Interviewer: The target is a bacterial dTDP-4-dehydrorhamnose 3,5-epimerase, with this sequence: MIDGLRVLPLVQHCDDRGRVMEILRQDDPHFPGFGQAYFSSIYPGVVKAWHAHQKQTDCISIIHGMAKIAFFDDRPGSPTKGKTHSLVVGEHHRVLIQIPPGVFHGFKAISPEEVLLINLPSEPYDRKNPDEIRRPWNDPSIGFDWETKFR

The starting minibinder is: GKYSKEELEAFMAKKFGGGAKVMLKYLKEGKITIEDFLDSLFSIFIPPEKEKDLREDFREYLEEYLQ

Structure prediction before any mutation:
Amino acid sequence: MIDGLRVLPLVQHCDDRGRVMEILRQDDPHFPGFGQAYFSSIYPGVVKAWHAHQKQTDCISIIHGMAKIAFFDDRPGSPTKGKTHSLVVGEHHRVLIQIPPGVFHGFKAISPEEVLLINLPSEPYDRKNPDEIRRPWNDPSIGFDWETKFR
Amino acid sequence: GKYSKEELEAFMAKKFGGGAKVMLKYLKEGKITIEDFLDSLFSIFIPPEKEKDLREDFREYLEEYLQ
């Protein structure tokens, strides 16, 4: 487990009209502040990695499909520095994932349908000074294998 | 093991609900590893002594499932 990473269960309520799932409330004890809300998508089999932010806390939920989400901790002084971790999340494992600043993360869509995620970061995107650090998805210094054939 | 097959299946169903079948399917298809499954299963707090025993028993369960 990566230090400061939170995995919080979500409850989806279903009836004969549809479903509703609360994701993040202002009065949640884990609420980090509201910066913006956006969604993004990942086509089946695609990897989108690695991203980190210096200031924002990400609050991510997969609302459609299933994905493997992975983390890499390269933060100076972190007790989990150098560690990777992954989870399988989405329609069959509904969670909110809070990713602290400095933790690289990425996604692989593993369901046959397109993955849709919602993010509620604690900071708005600053178009003049973007708070984003990127590394290649296959970065050998991270050493995370997105292919999952054998054990 | 410390847990029966029925107890493990109840725990998995409580965590994943009907999605337990899909998670097992992904495991069998090679889309996720046993470690991915276990880390997802124990992603929410469980007392450390209980998690250790459950993880050991679940690993055996999943290894048998894959045979």

Designer: All the structures and outcomes here are computed predictions, not laboratory measurements.

Interviewer: The first step puts serine in place of Lys31, in a binder loop. What happens?

Designer: Predicted affinity is lower. Lys31 hydrogen-bonds to the backbone of the target's Ile110, and serine is probably too short to reach it. The variant cannot be placed reliably on the target.

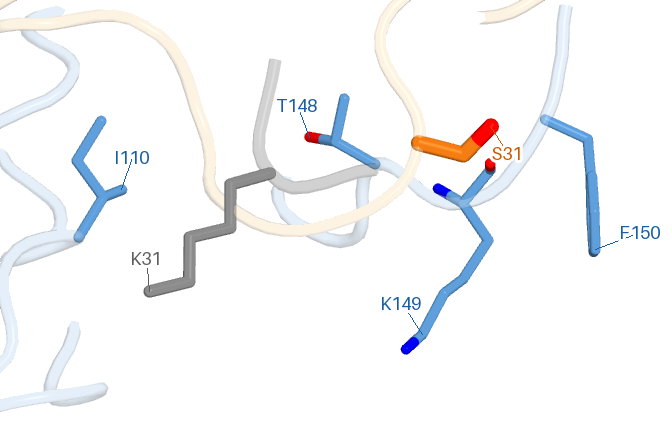
Serine in place of Lys31, overlaid on the parent's pose near target Ile110 and Thr148, with the old side chain gray, the new one orange and target residues blue. Dashes in these pictures mark polar contacts in a single prediction; the text follows the consensus of the predictions, so the two can differ.

Interviewer: And valine in place of Glu35, in the binder's third helix?

Designer: Predicted affinity is about the same. Neither side chain makes a lasting contact with the target, which may explain the tolerance. The backbone of binder Lys31 gains a hydrogen bond to target Thr148, without evident benefit, so the parent sequence keeps glutamate.

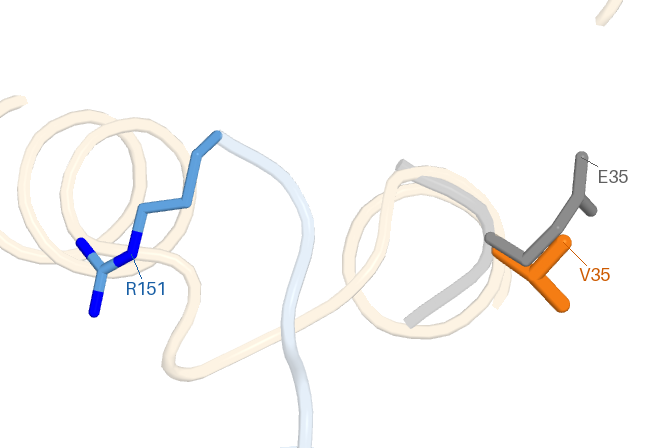
Valine in place of Glu35, with target Arg151.

Interviewer: What about isoleucine in place of Phe16, in the first helix?

Designer: That lowers predicted affinity. Phe16 rests against the target's His93, whereas the isoleucine variant has no dependable binding position. A branched aliphatic group may be a poor substitute for a broad, flat ring against histidine.

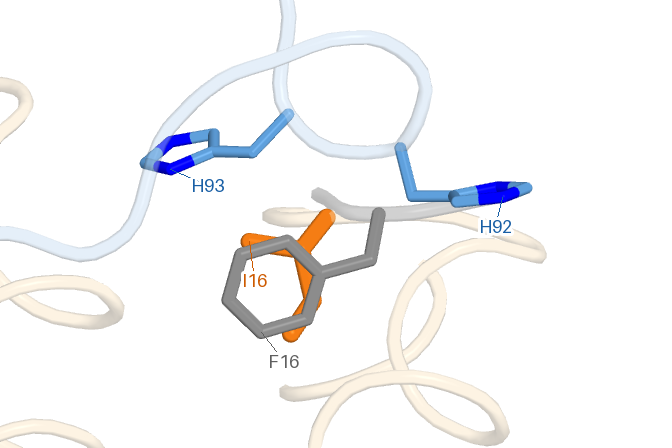
Isoleucine in place of Phe16, with target His92 and His93.

Interviewer: Next is threonine in place of Asp36, in the third helix.

Designer: Predicted affinity falls. Asp36 forms a salt bridge with target Lys68 and a hydrogen bond with target Ser86. Threonine is polar but lacks the negative charge for that bridge, a likely reason the modelled complex becomes uncertain.

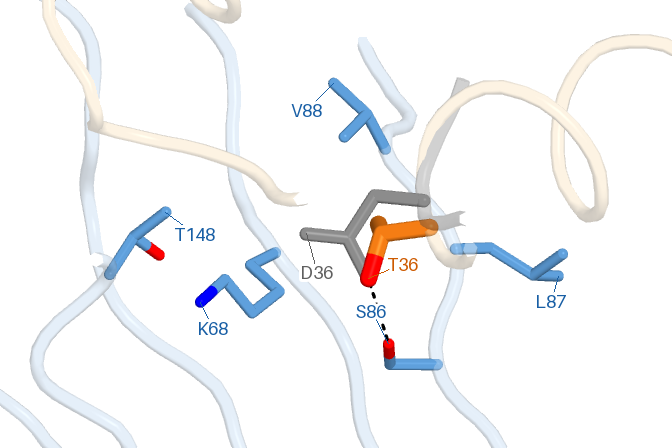
Threonine in place of Asp36, with target Lys68 and Ser86.

Interviewer: How does leucine in place of Val22 fare, in the second helix?

Designer: Its predicted affinity is lower. Val22 sits against the target's His92, and with leucine no trustworthy arrangement emerges. Both are hydrophobic, so I suspect this spot needs valine's compact shape.

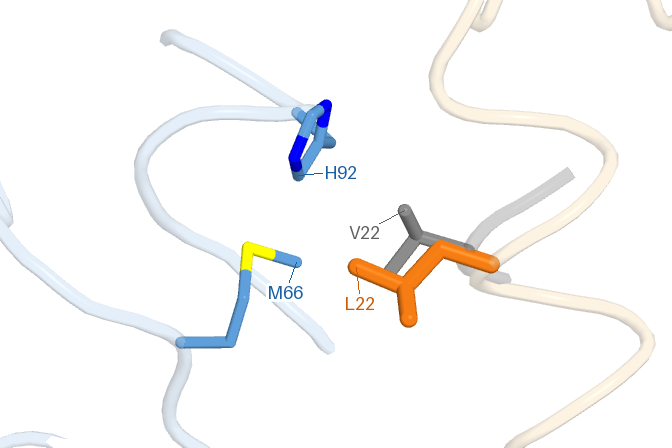
Leucine in place of Val22, with target Met66 and His92.

Interviewer: Back in the third helix, what does asparagine in place of Asp39 do?

Designer: Predicted affinity is much higher. Both residues lie against target His85, but asparagine adds a hydrogen bond to the backbone of Ser86, on a target strand. Its amide can donate a hydrogen, which a charged aspartate cannot, and that plausibly explains the gain. Elsewhere, binder Asp36 now also nestles against target Lys68, while binder Thr33 loses touch with target Thr148. This becomes the parent sequence.

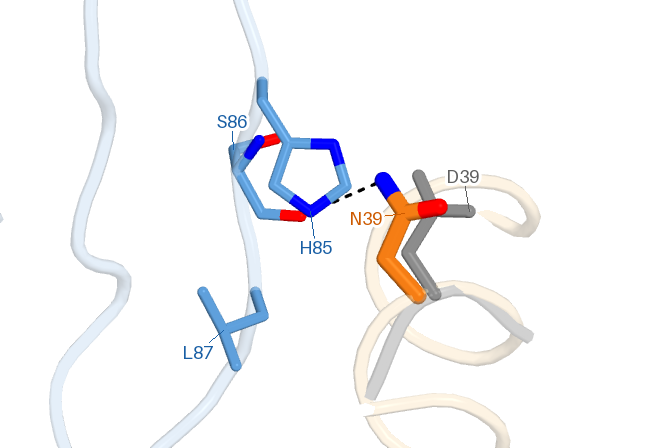
Asparagine in place of Asp39, with target His85 and Ser86.

Interviewer: And next door, glutamine in place of Ser40?

Designer: Predicted affinity drops sharply. Ser40 hydrogen-bonds to the backbone of target Val88, while the glutamine variant has no clear placement. Glutamine can form hydrogen bonds too, but is probably too long where the helix runs close to the strand.

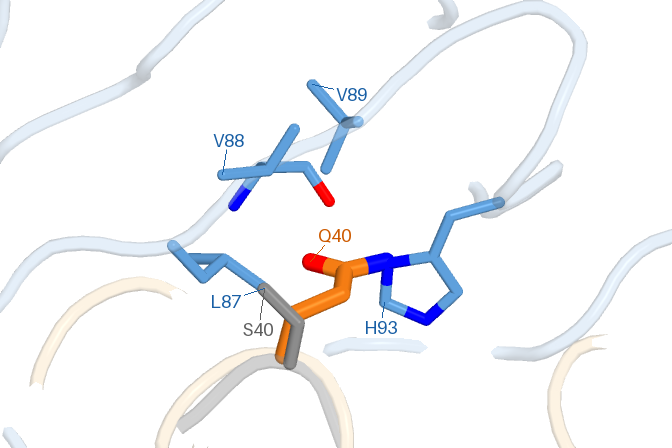
Glutamine in place of Ser40, overlaid on the parent's pose near target Leu87 and Val88.

Interviewer: What comes of lysine in place of Tyr26, in the second helix?

Designer: A far lower predicted affinity. Tyr26 covers the target's Met66 and Ile110, both hydrophobic. Lysine removes the ring and brings a charge to that patch, which may be why no convincing complex is predicted.

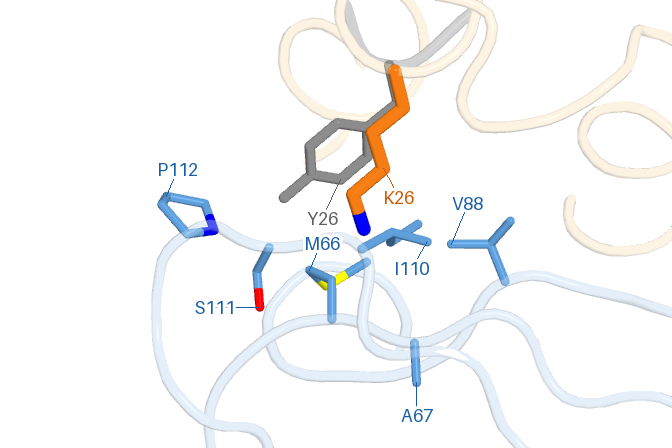
Lysine in place of Tyr26, overlaid on the parent's pose near target Met66 and Ile110.

Interviewer: Now tyrosine in place of Ile32, in the loop before the third helix.

Designer: Predicted affinity is much lower. Ile32 makes a hydrophobic contact with target Val88, and with tyrosine the binder's position becomes doubtful. The large ring may not fit the space that isoleucine fills.

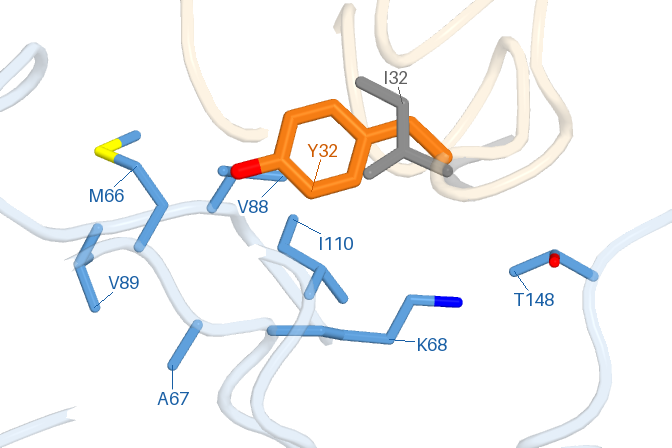
Tyrosine in place of Ile32, overlaid on the parent's pose near target Lys68, Val88 and Ile110.

Interviewer: And leucine in place of Ile32?

Designer: Predicted affinity is lower, though less severely. Leucine still meets target Val88, and binder Tyr26 even gains a contact with target Ser111, so the contacts don't explain the loss. Both mutations together suggest that isoleucine's particular shape matters, and it stays.

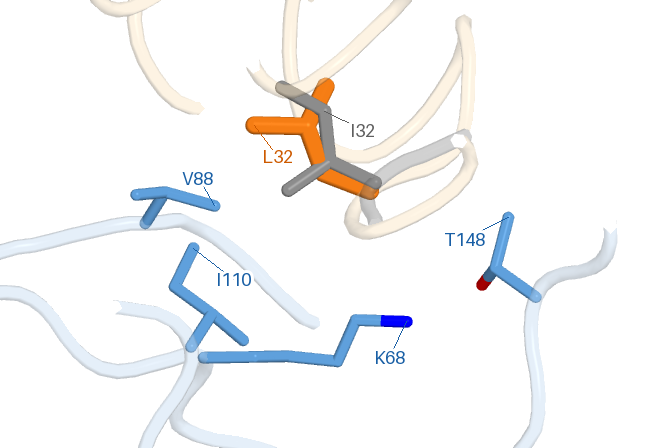
Leucine in place of Ile32, with target Val88 and Ile110.

Interviewer: The next step puts threonine in place of Asn39.

Designer: Predicted affinity comes out far lower. Asn39 touches target His85 and bonds to the Ser86 backbone, but the threonine variant finds no reliable fit. Its hydroxyl can donate a hydrogen bond, yet probably lacks the reach or angle of the amide.

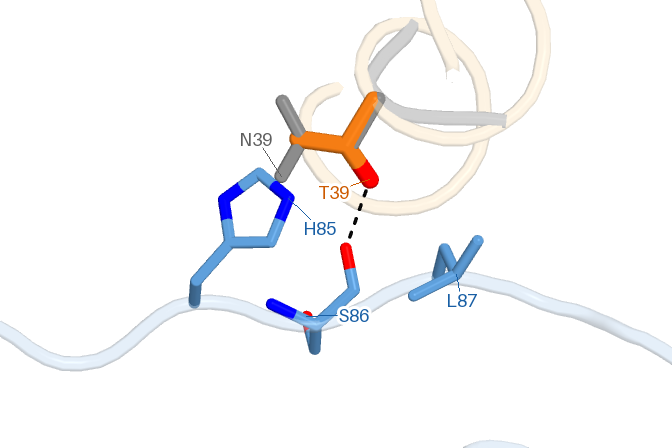
Threonine in place of Asn39, with target His85 and Ser86.

Interviewer: What about histidine in place of Phe16?

Designer: That mutation gives lower predicted affinity. Histidine keeps the contact with target His93, but the binder's neighboring Lys15 stops resting on that residue. Considering isoleucine as well, I infer that the site prefers a ring that is both broad and nonpolar.

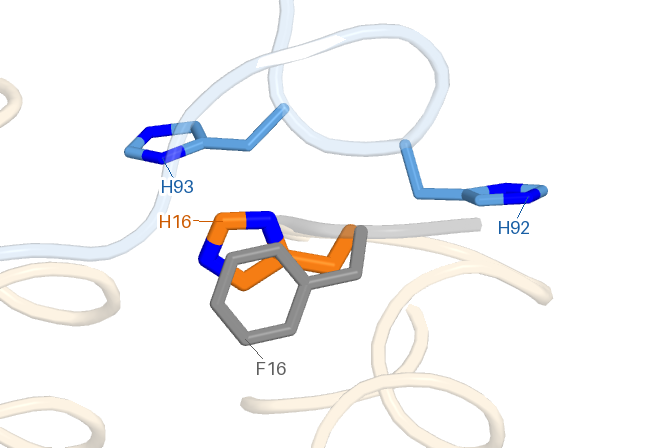
Histidine in place of Phe16, with target His92 and His93.

Interviewer: And glutamate in place of Val22?

Designer: Predicted affinity decreases greatly. Where valine lies against target His92, glutamate leaves the docking unresolved. Like leucine it is longer than valine, and its charge may add a further penalty in a snug contact.

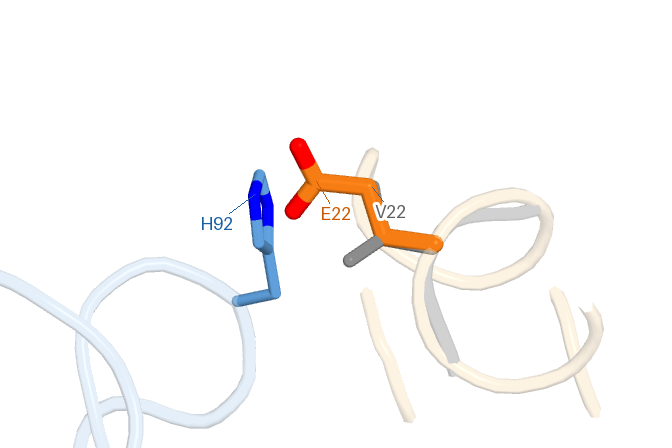
Glutamate in place of Val22, overlaid on the parent's pose near target His92.

Interviewer: What happens with glutamine in place of Gly30, in the loop after the second helix?

Designer: Predicted affinity goes down. The backbone of Gly30 hydrogen-bonds to target Thr148 and to the backbone of target Lys149. Glutamine keeps the first bond and leans on target Thr148 and Phe150, but loses the second. Glycine may allow a loop shape worth more than the added side-chain contacts.

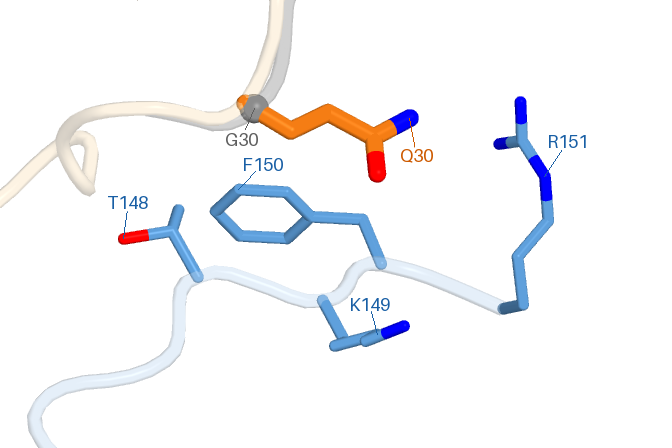
Glutamine in place of Gly30, with target Thr148, Lys149 and Phe150.

Interviewer: How about asparagine in place of Ile44, in the loop after the third helix?

Designer: Predicted affinity is higher. Both side chains touch the target's Pro9, so the contacts offer no explanation. Perhaps a polar residue suits the loop or its exposure to water better. This mutation joins the parent sequence.

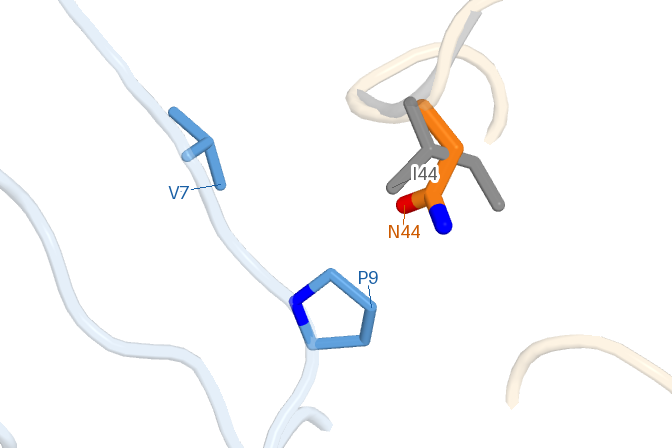
Asparagine in place of Ile44, with target Val7 and Pro9.

Interviewer: And aspartate in place of Asn39, restoring the original residue?

Designer: The reversal makes predicted affinity much lower. Aspartate still touches target His85, but the hydrogen bond to the Ser86 backbone disappears. That mirrors the earlier step and supports the idea that the amide matters, so asparagine stays.

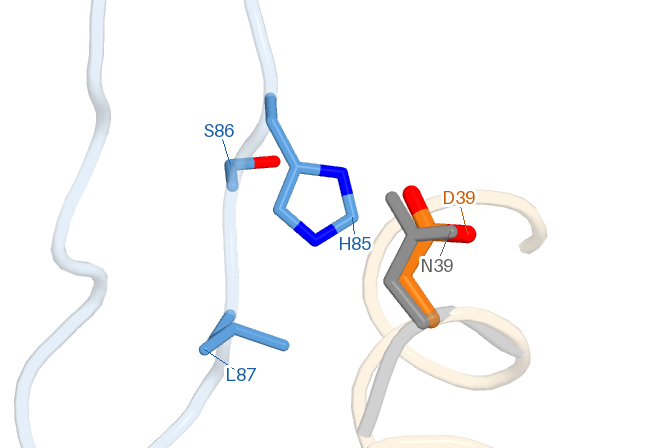
Aspartate in place of Asn39, with target His85 and Ser86.

Interviewer: Which design is best overall?

Designer: The one with asparagine in place of both Asp39 and Ile44. Its predicted affinity is far higher than the starting design's, and its interface is modelled with confidence. Its sequence is: GKYSKEELEAFMAKKFGGGAKVMLKYLKEGKITIEDFLNSLFSNFIPPEKEKDLREDFREYLEEYLQ

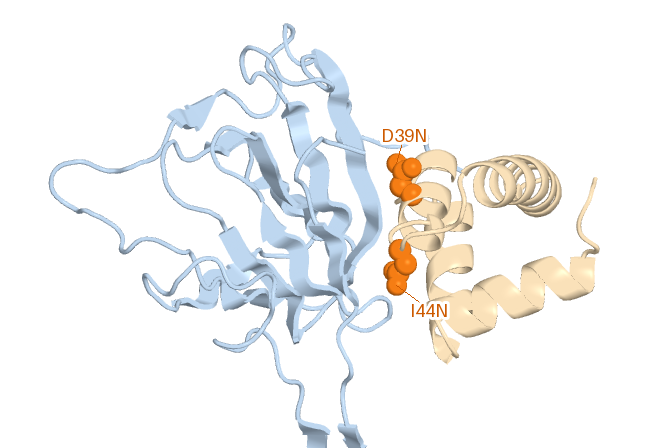
The whole final complex, with the target pale blue, the binder pale orange and the side chains that differ from the start as orange spheres.

Interviewer: So what does this target want from a binder?

Designer: The predictions favor precisely sized polar side chains along the target strand from His85 to Val88. On the binder, that means an amide at position 39 for the Ser86 backbone, a small hydroxyl at 40 for the Val88 backbone, and a negative charge at 36 for target Lys68.

Around those, they favor well-fitted hydrophobic contacts: binder Tyr26 on target Met66 and Ile110, binder Ile32 on target Val88, binder Val22 on target His92, and binder Phe16 on target His93. In the binder's loops, they prefer glycine at 30, lysine's reach at 31, and asparagine over isoleucine at 44. Position 35 tolerates valine.

The changes to avoid are extra length at 22 or 40, a positive charge replacing the ring at 26, and aspartate or threonine at 39. Even conservative swaps deserve caution, since leucine at either 22 or 32 lowers predicted affinity.